# Fitting a minibinder to a DNA alkylation repair enzyme

The surface covered by this binder was mostly helical, a patch of tyrosines and aliphatic side chains interspersed with lysines and an arginine. It belonged to a DNA alkylation repair enzyme from Bacillota, and the 66-residue minibinder lay against it mainly through its third helix.

Target sequence: MQYFVYDYLLAMKKYVSYDYLLAMKKYVSYDDLFRIEHYVRTKQWWDTIDSLVKIYGYVGLKDKRVDQLMLKWSKDPDKWVRRVAIEHQLLRKDKMDEILLSKIIENNLDSNEFFINKAIGWALRDYSKTNPNWVNDFITRYYDHLSKLSITEGSKYI

Starting binder: SQEERMRRYENGEMTEEDLAMIDKIIKMAQAAKKPIDALELTIILILTLNGQLSVEEAEELIKPFQ

Computed backbone of the complex, before any changes:
């Protein structure tokens, strides 16, 4: 007899939250990223993708090989893989690699994909809290190639 | 999201087979010796609870951990 599934799920709260998943990120190596890549490419949705992104972002602070992986992923035919690349530097502040950010977004200009344009807007908005002049210059330079959504979201703090 | 998982449970969208798989994955994640194994099993658990993996897909993915 199954006992009280609701109580069981409450007791398991530690294992069913994205907070627990992210607490484990410190144990992830560069090579481990290739084990979890399957889940980025399978049964995708934005909240799952955006949680997995944080693992790639954290490993990238420790291992610069992630830079070339994310540059490659920014050109992937799968929009969710491109979204990981666009977002992986979120919250880096003064540790942002501006050249990498520019190249990744440049690979996704002229997009009609809502989830890509939202990710670009988020990345620009996030970094504008640290370097608003860079973001303003980037938006001005690519004004005709950025979606209205990306411009609106990215301009919030400039 | 946790809200979507709870909604699916409350609406009876989980079978006894779904719950047995969830219990199995939890026990495997708790017993895992390598942190990366526990992390991967946690990913599989979240995807299964969200309805993004079927029981059959989850069973295939957890085989290497048994």
């Amino acid at each position: 007899m199954q006992y009280f599934v609701y109580d069981y799920l409450l007791a398991m709260k530690k294992y069913v939250s994205y907070d627990y998943l992210l607490a484990m990120k410190k144990y992830v190596s560069y090579d481990d990223l290739f084990r979890i890549e399957h889940y980025v490419r399978t049964k995708q949705w934005w909240d799952t993708i955006d949680s997995l992104v944080k693992i790639y972002g954290y490993v990238g602070l420790k291992d610069k090989r992630v830079d070339q992986l994310m540059l490659k992923w920014s050109k992937d035919p799968d929009k969710w893989v491109r979204r990981v690349a666009i977002e992986h530097q979120l919250l880096r502040k003064d540790k942002m690699d501006e050249i990498l950010l520019s190249k990744i977004i440049e690979n996704n200009l002229d997009s009609n994909e809502f989830f890509i344009n939202k990710a670009i807007g988020w990345a620009l908005r996030d970094y504008s809290k640290t370097n608003p002049n860079w973001v303003n210059d980037f938006i001005t330079r690519y004004y005709d190639h950025l979606s209205k959504l990306s411009i609106t979201e990215g301009s919030k703090y400039i | 999201s946790q809200e979507e998982r709870m909604r699916r449970y409350e609406n009876g969208e989980m079978t006894e087979e779904d719950l047995a798989m969830i219990d199995k994955i939890i026990k495997m994640a708790q017993a895992a010796k390598k942190p990366i194994d526990a992390l991967e099993l946690t990913i599989i658990l979240i995807l299964t609870l969200n309805g993004q993996l079927s029981v059959e897909e989850a069973e295939e993915l957890i085989k290497p951990f048994q």

Every structure and effect described here was computed, not measured. A script chose the mutations, and each mutant was built from and compared with the incumbent, the best design so far.

## 1. Asn50Phe

Binder Asn50, on helix 3, hydrogen-bonded to target Tyr18. With phenylalanine there, predicted affinity went down. The ring packed on target Trp45 but could not keep that bond, and binder Gln52 lost its own to target Thr48. This corner seemed to prefer a polar side chain.

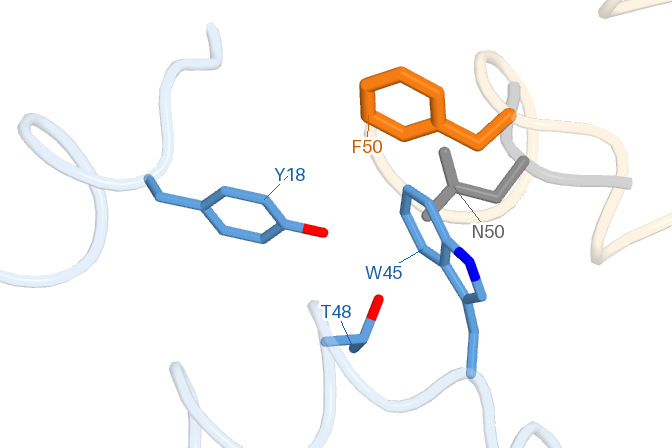
Asn50Phe near target Tyr18, Trp45 and Thr48, with the old side chain gray, the new one orange and target residues blue. Here and below, any dashes link polar atoms that lie close in one sampled model; the text counts only contacts that most of the models share.

## 2. Leu45Lys

Binder Leu45, also on helix 3, packed against target Val16. Lysine appeared to enhance binding in the model and was carried forward. It packed against and hydrogen-bonded to target Ser17, while the binder shifted, bringing its Gln2 and Met6 onto target Lys43 and Trp45. A long chain with a polar tip probably suited the spot, though the shift may also have helped.

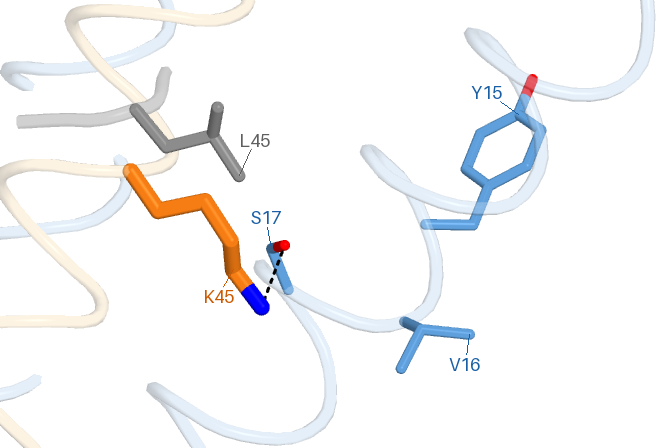
Leu45Lys beside target Tyr15, Val16 and Ser17.

## 3. Ile43Leu

Binder Ile43 nestled among target Leu21, Ile36, Tyr39 and Leu52. Leucine made the binder less sticky in the prediction. It no longer reached target Ile36, and the pose moved. The two side chains are isomers, so this pocket apparently cared about shape as well as hydrophobicity.

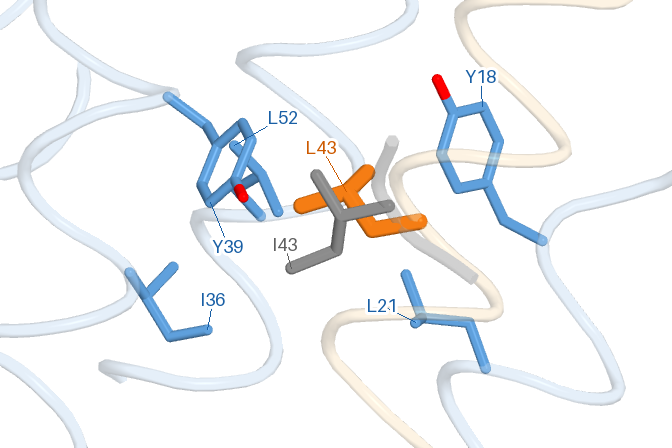
Ile43Leu among target Tyr18, Leu21, Ile36, Tyr39 and Leu52.

## 4. Asp37Asn

Binder Asp37, on helix 3, formed a salt bridge with target Arg35. The asparagine mutant was modelled as a far weaker binder. A hydrogen bond to the arginine remained, but the pose shifted and other contacts fell away. With size almost unchanged, the missing negative charge was the likely cause.

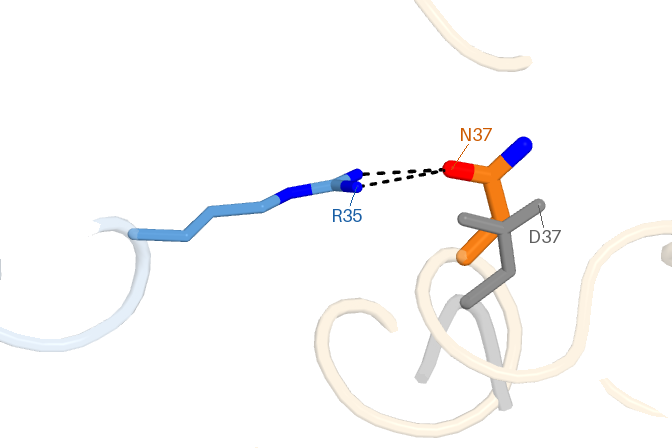
Asp37Asn facing target Arg35.

## 5. Glu13Asp and Leu49Phe

Binder Glu13, in a loop, grazed target Tyr3 and Phe4, while Leu49 on helix 3 packed against target Leu10, Lys13 and Lys14. Together, the mutations lowered predicted affinity. Neither new residue held a steady contact, and the binder moved. Leu49 had more packing to lose, but neither mutation was tried alone.

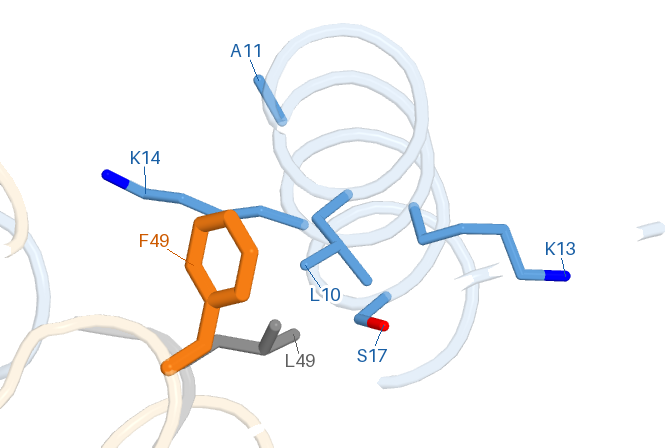
Leu49Phe with target Leu10, Ala11, Lys13, Lys14 and Ser17.

## 6. Leu47Met

Binder Leu47, on helix 3, touched target Tyr39 and Thr48. Methionine appeared to improve modelled binding greatly, and this mutant became the incumbent. Met47 packed only on Tyr39, while binder Leu53 gained contact with target Lys43. A longer side chain may have fitted better, but the contacts did not explain so large a gain.

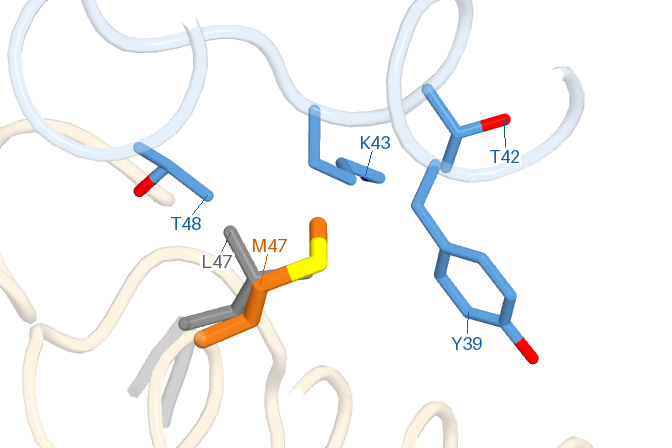
Leu47Met near target Tyr39, Thr42, Lys43 and Thr48.

## 7. Gln2Met and Ile25Leu

Binder Gln2, on helix 1, rested on target Lys43; Ile25, on helix 2, had no lasting target contact. The pair left the binder less sticky in the model. Met2 packed on target Tyr3 and Asp7 instead, Leu25 found no partner, and binder Met6 and Leu53 lost their packing. This mutant alone could not separate the two effects.

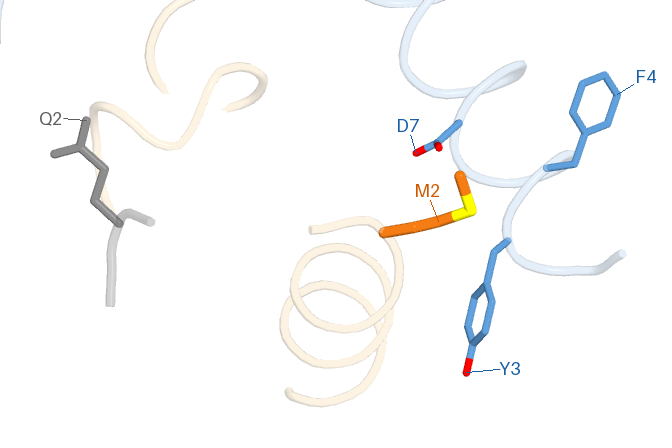
Gln2Met with target Tyr3, Phe4 and Asp7, the old binder overlaid on the new pose.

## 8. Met47Phe

Binder Met47 lay against target Tyr39. The phenylalanine mutant was predicted to bind about equally well, so methionine stayed. The ring also reached target Lys43 and Thr48. The site seemed to accept either of these longer hydrophobic side chains, with no reward for the extra contacts.

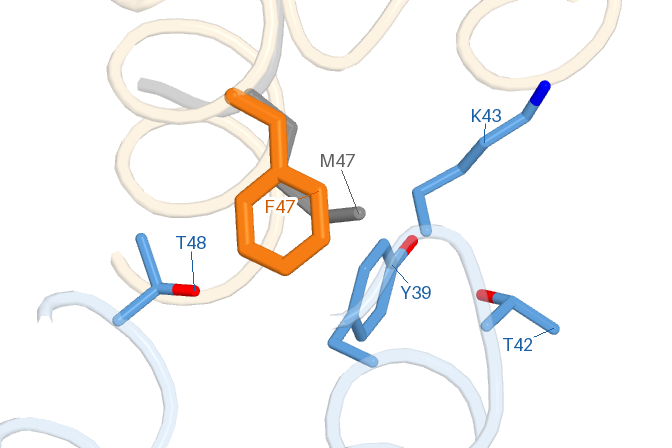
Met47Phe near target Tyr39, Thr42, Lys43 and Thr48.

## 9. Met14Tyr

Binder Met14, in a loop, packed on target Leu10. With tyrosine, predicted affinity was essentially flat, and the incumbent remained. Tyr14 kept the contact, and binder Leu19 picked up target Tyr6. Either side chain apparently offered Leu10 enough nonpolar surface.

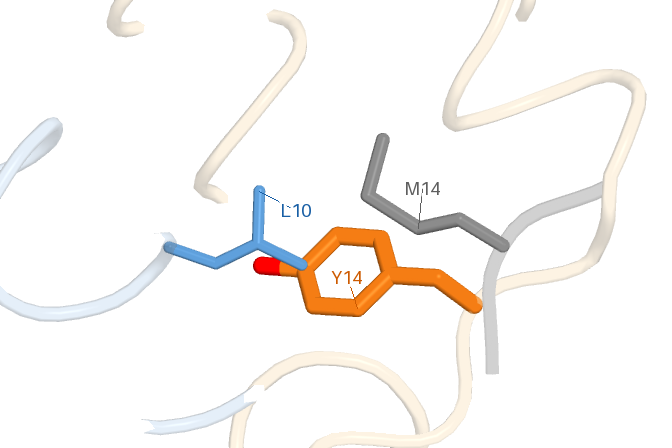
Met14Tyr beside target Leu10.

## 10. Ile36Ala and Ala38Gly

On helix 3, the binder's Ile36 packed against the target's Asp32, Arg35 and Ile36, while Ala38 only brushed target Tyr20 and Met24. Shrinking both appeared to impair modelled binding severely. No reliable pose emerged, leaving no new contacts to inspect. Alanine removes packing surface and glycine tends to destabilize helices, so either or both could have been responsible.

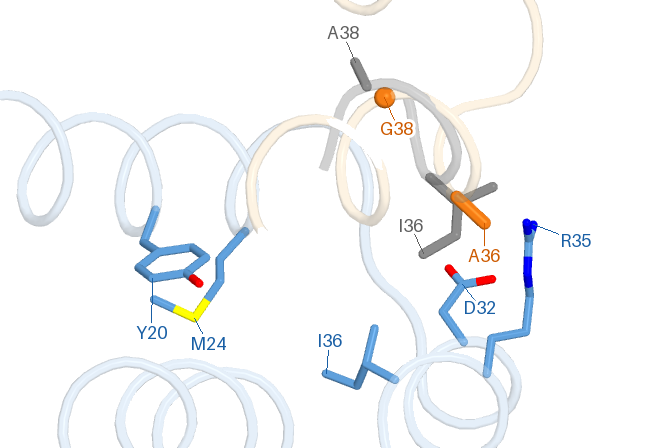
Ile36Ala and Ala38Gly with target Tyr20, Met24, Asp32, Arg35 and Ile36.

## 11. Ile25Leu

Binder Ile25, with no steady target partner, was now mutated alone. Leucine made the binder less sticky in the prediction. It still made no steady contact, yet the pose shifted and binder Gln2 and Met6 came off the target. The effect was probably indirect, perhaps through the binder's own packing, and could account for the setback in mutant 7.

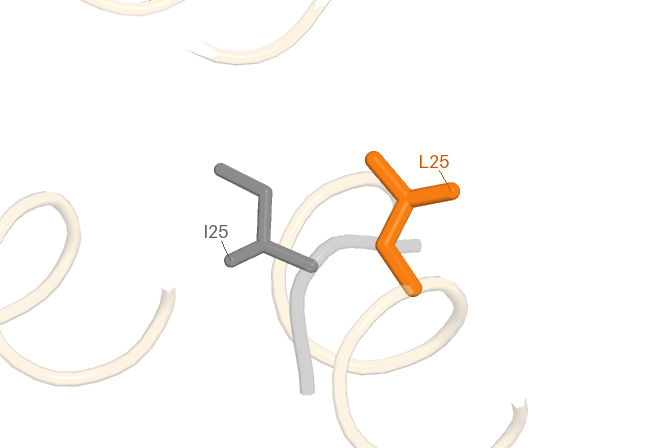
Ile25Leu with the old binder overlaid on the new pose and no target residue close enough to draw.

## 12. Gln2Glu

Binder Gln2 packed on target Lys43. The glutamate mutant was a weaker binder as modelled, although it formed a salt bridge with that lysine. Exposed charge pairs often barely repay the cost of shedding water, and packing along the lysine may have been worth more.

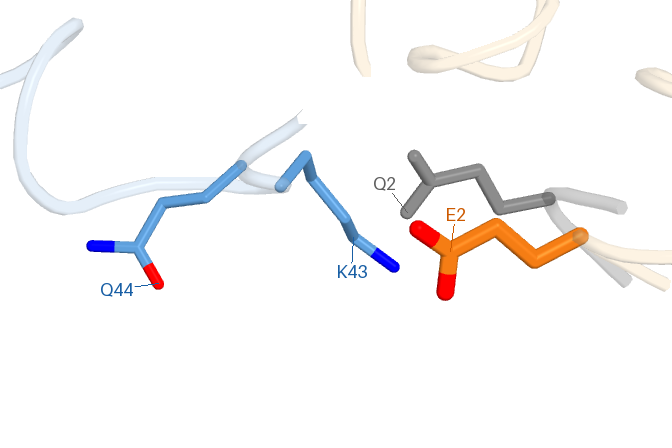
Gln2Glu near target Lys43 and Gln44.

## 13. Ile36Met

The binder's Ile36 contacted the target's Asp32, Arg35 and Ile36. Methionine left predicted affinity about level and was not kept. It held those partners and added target Val28, but the pose shifted and binder Lys45 and Asn50 each lost a hydrogen bond. Gains and losses may have cancelled.

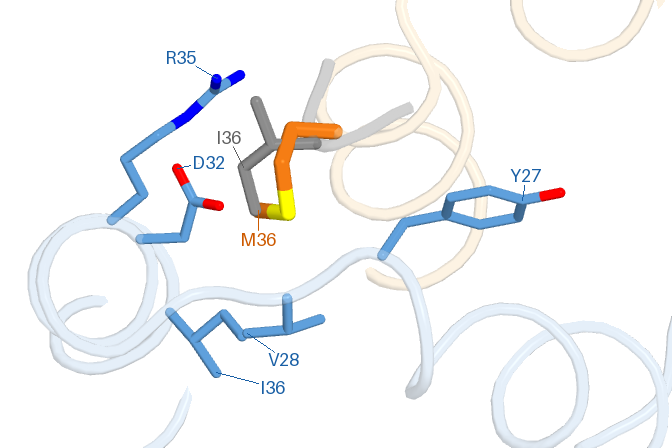
Ile36Met among target Tyr27, Val28, Asp32, Arg35 and Ile36.

## 14. Leu19Met

In the incumbent, binder Leu19 on helix 2 had no consistent target contact. Methionine appeared to leave modelled binding unaffected, so leucine stayed. Met19 did reach target Tyr6 and Leu10, suggesting that extra packing at this edge counted for little by itself.

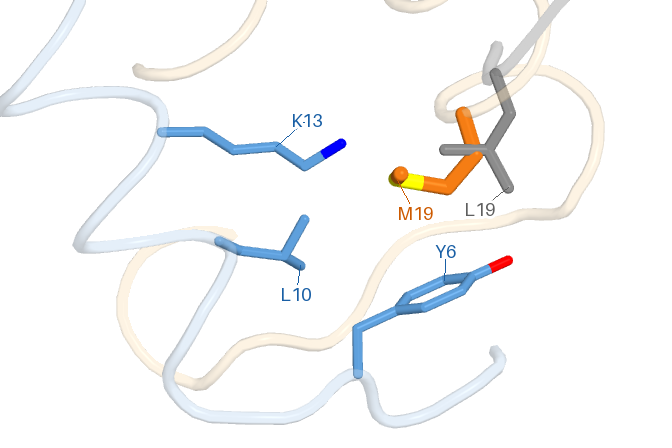
Leu19Met near target Tyr6, Leu10 and Lys13.

## 15. Asn50Glu

By now, binder Asn50 hydrogen-bonded to target Lys14 and Thr48. Glutamate rendered the binder less sticky in the model. It made a salt bridge with Lys14 and a hydrogen bond to target Tyr18, but sat close to target Asp47. Repulsion between the acids may have outweighed those gains. Taken with mutant 1, this pointed to a small, neutral, polar residue.

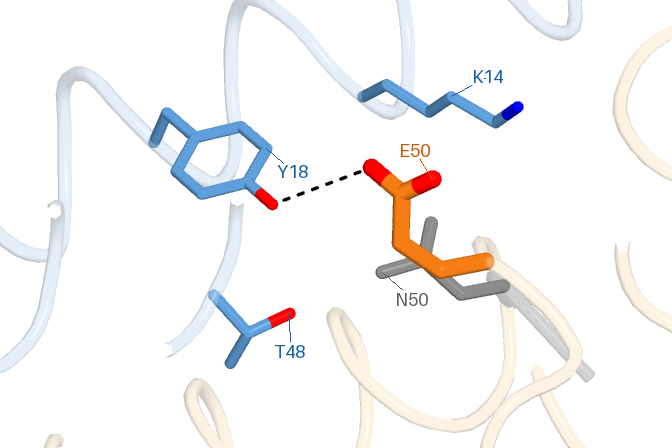
Asn50Glu with target Lys14, Tyr18 and Thr48.

## 16. Gln2Met and Met14Tyr

Binder Gln2 lay on target Lys43, and Met14 on target Leu10. The double mutant was predicted to be a stronger binder and became the incumbent. Both new residues kept those partners, while binder Leu19 and Leu61 gained target Tyr6 and His38. Met14Tyr alone had made little difference, which implicated Met2, perhaps through packing on the lysine's hydrocarbon stem. Gln2Met was never tried alone, however, so the gain may have needed both.

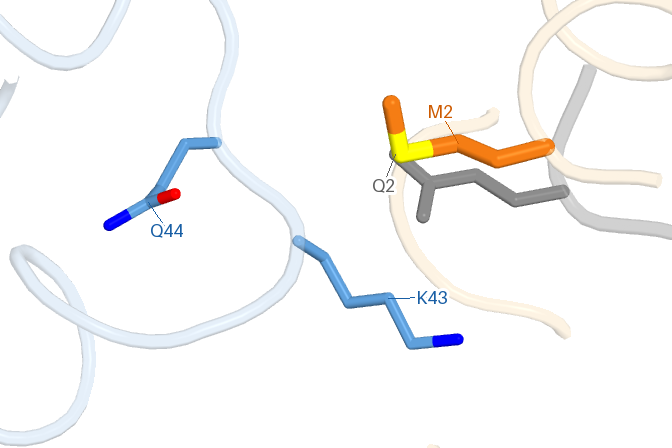
Gln2Met near target Lys43 and Gln44.

## What this target wants

The best design was mutant 16, carrying Gln2Met, Met14Tyr, Leu45Lys and Leu47Met. It had a confidently modelled interface and was predicted to bind far better than the starting design.

Final binder: SMEERMRRYENGEYTEEDLAMIDKIIKMAQAAKKPIDALELTIIKIMTLNGQLSVEEAEELIKPFQ

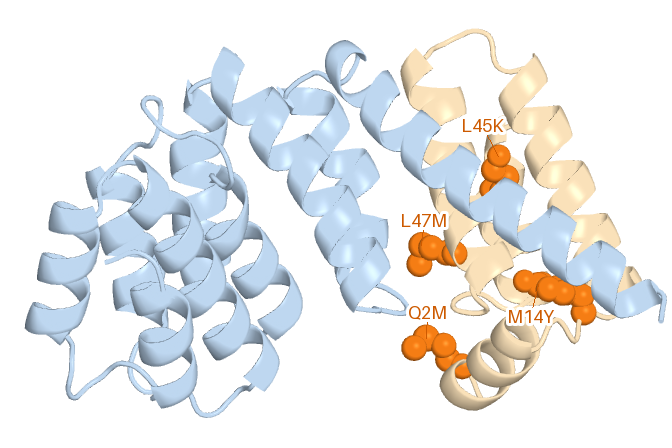
The final complex, with the target pale blue, the binder pale orange and the mutated side chains as orange spheres.

The predictions favored a hydrophobic face on binder helix 3: isoleucine at 43 in the pocket around target Leu21 and Leu52, methionine or phenylalanine at 47 against target Tyr39, and isoleucine or methionine at 36. Binder Leu39 and Glu40 also sat in this interface but were never varied.

Around that face, they favored a negative charge at binder position 37 for target Arg35, lysine at 45 for target Ser17, and neutral asparagine at 50. Farther out, Met2 and Tyr14 were favored as a pair, against target Lys43 and Leu10.

They disfavored neutralizing binder Asp37, shrinking 36 and 38 together, combining Asp13 with Phe49, and swapping isoleucine for leucine at 43 or 25. Phenylalanine at 50 was also best avoided, as was glutamate at 2 or 50, even though it found a target lysine at both sites.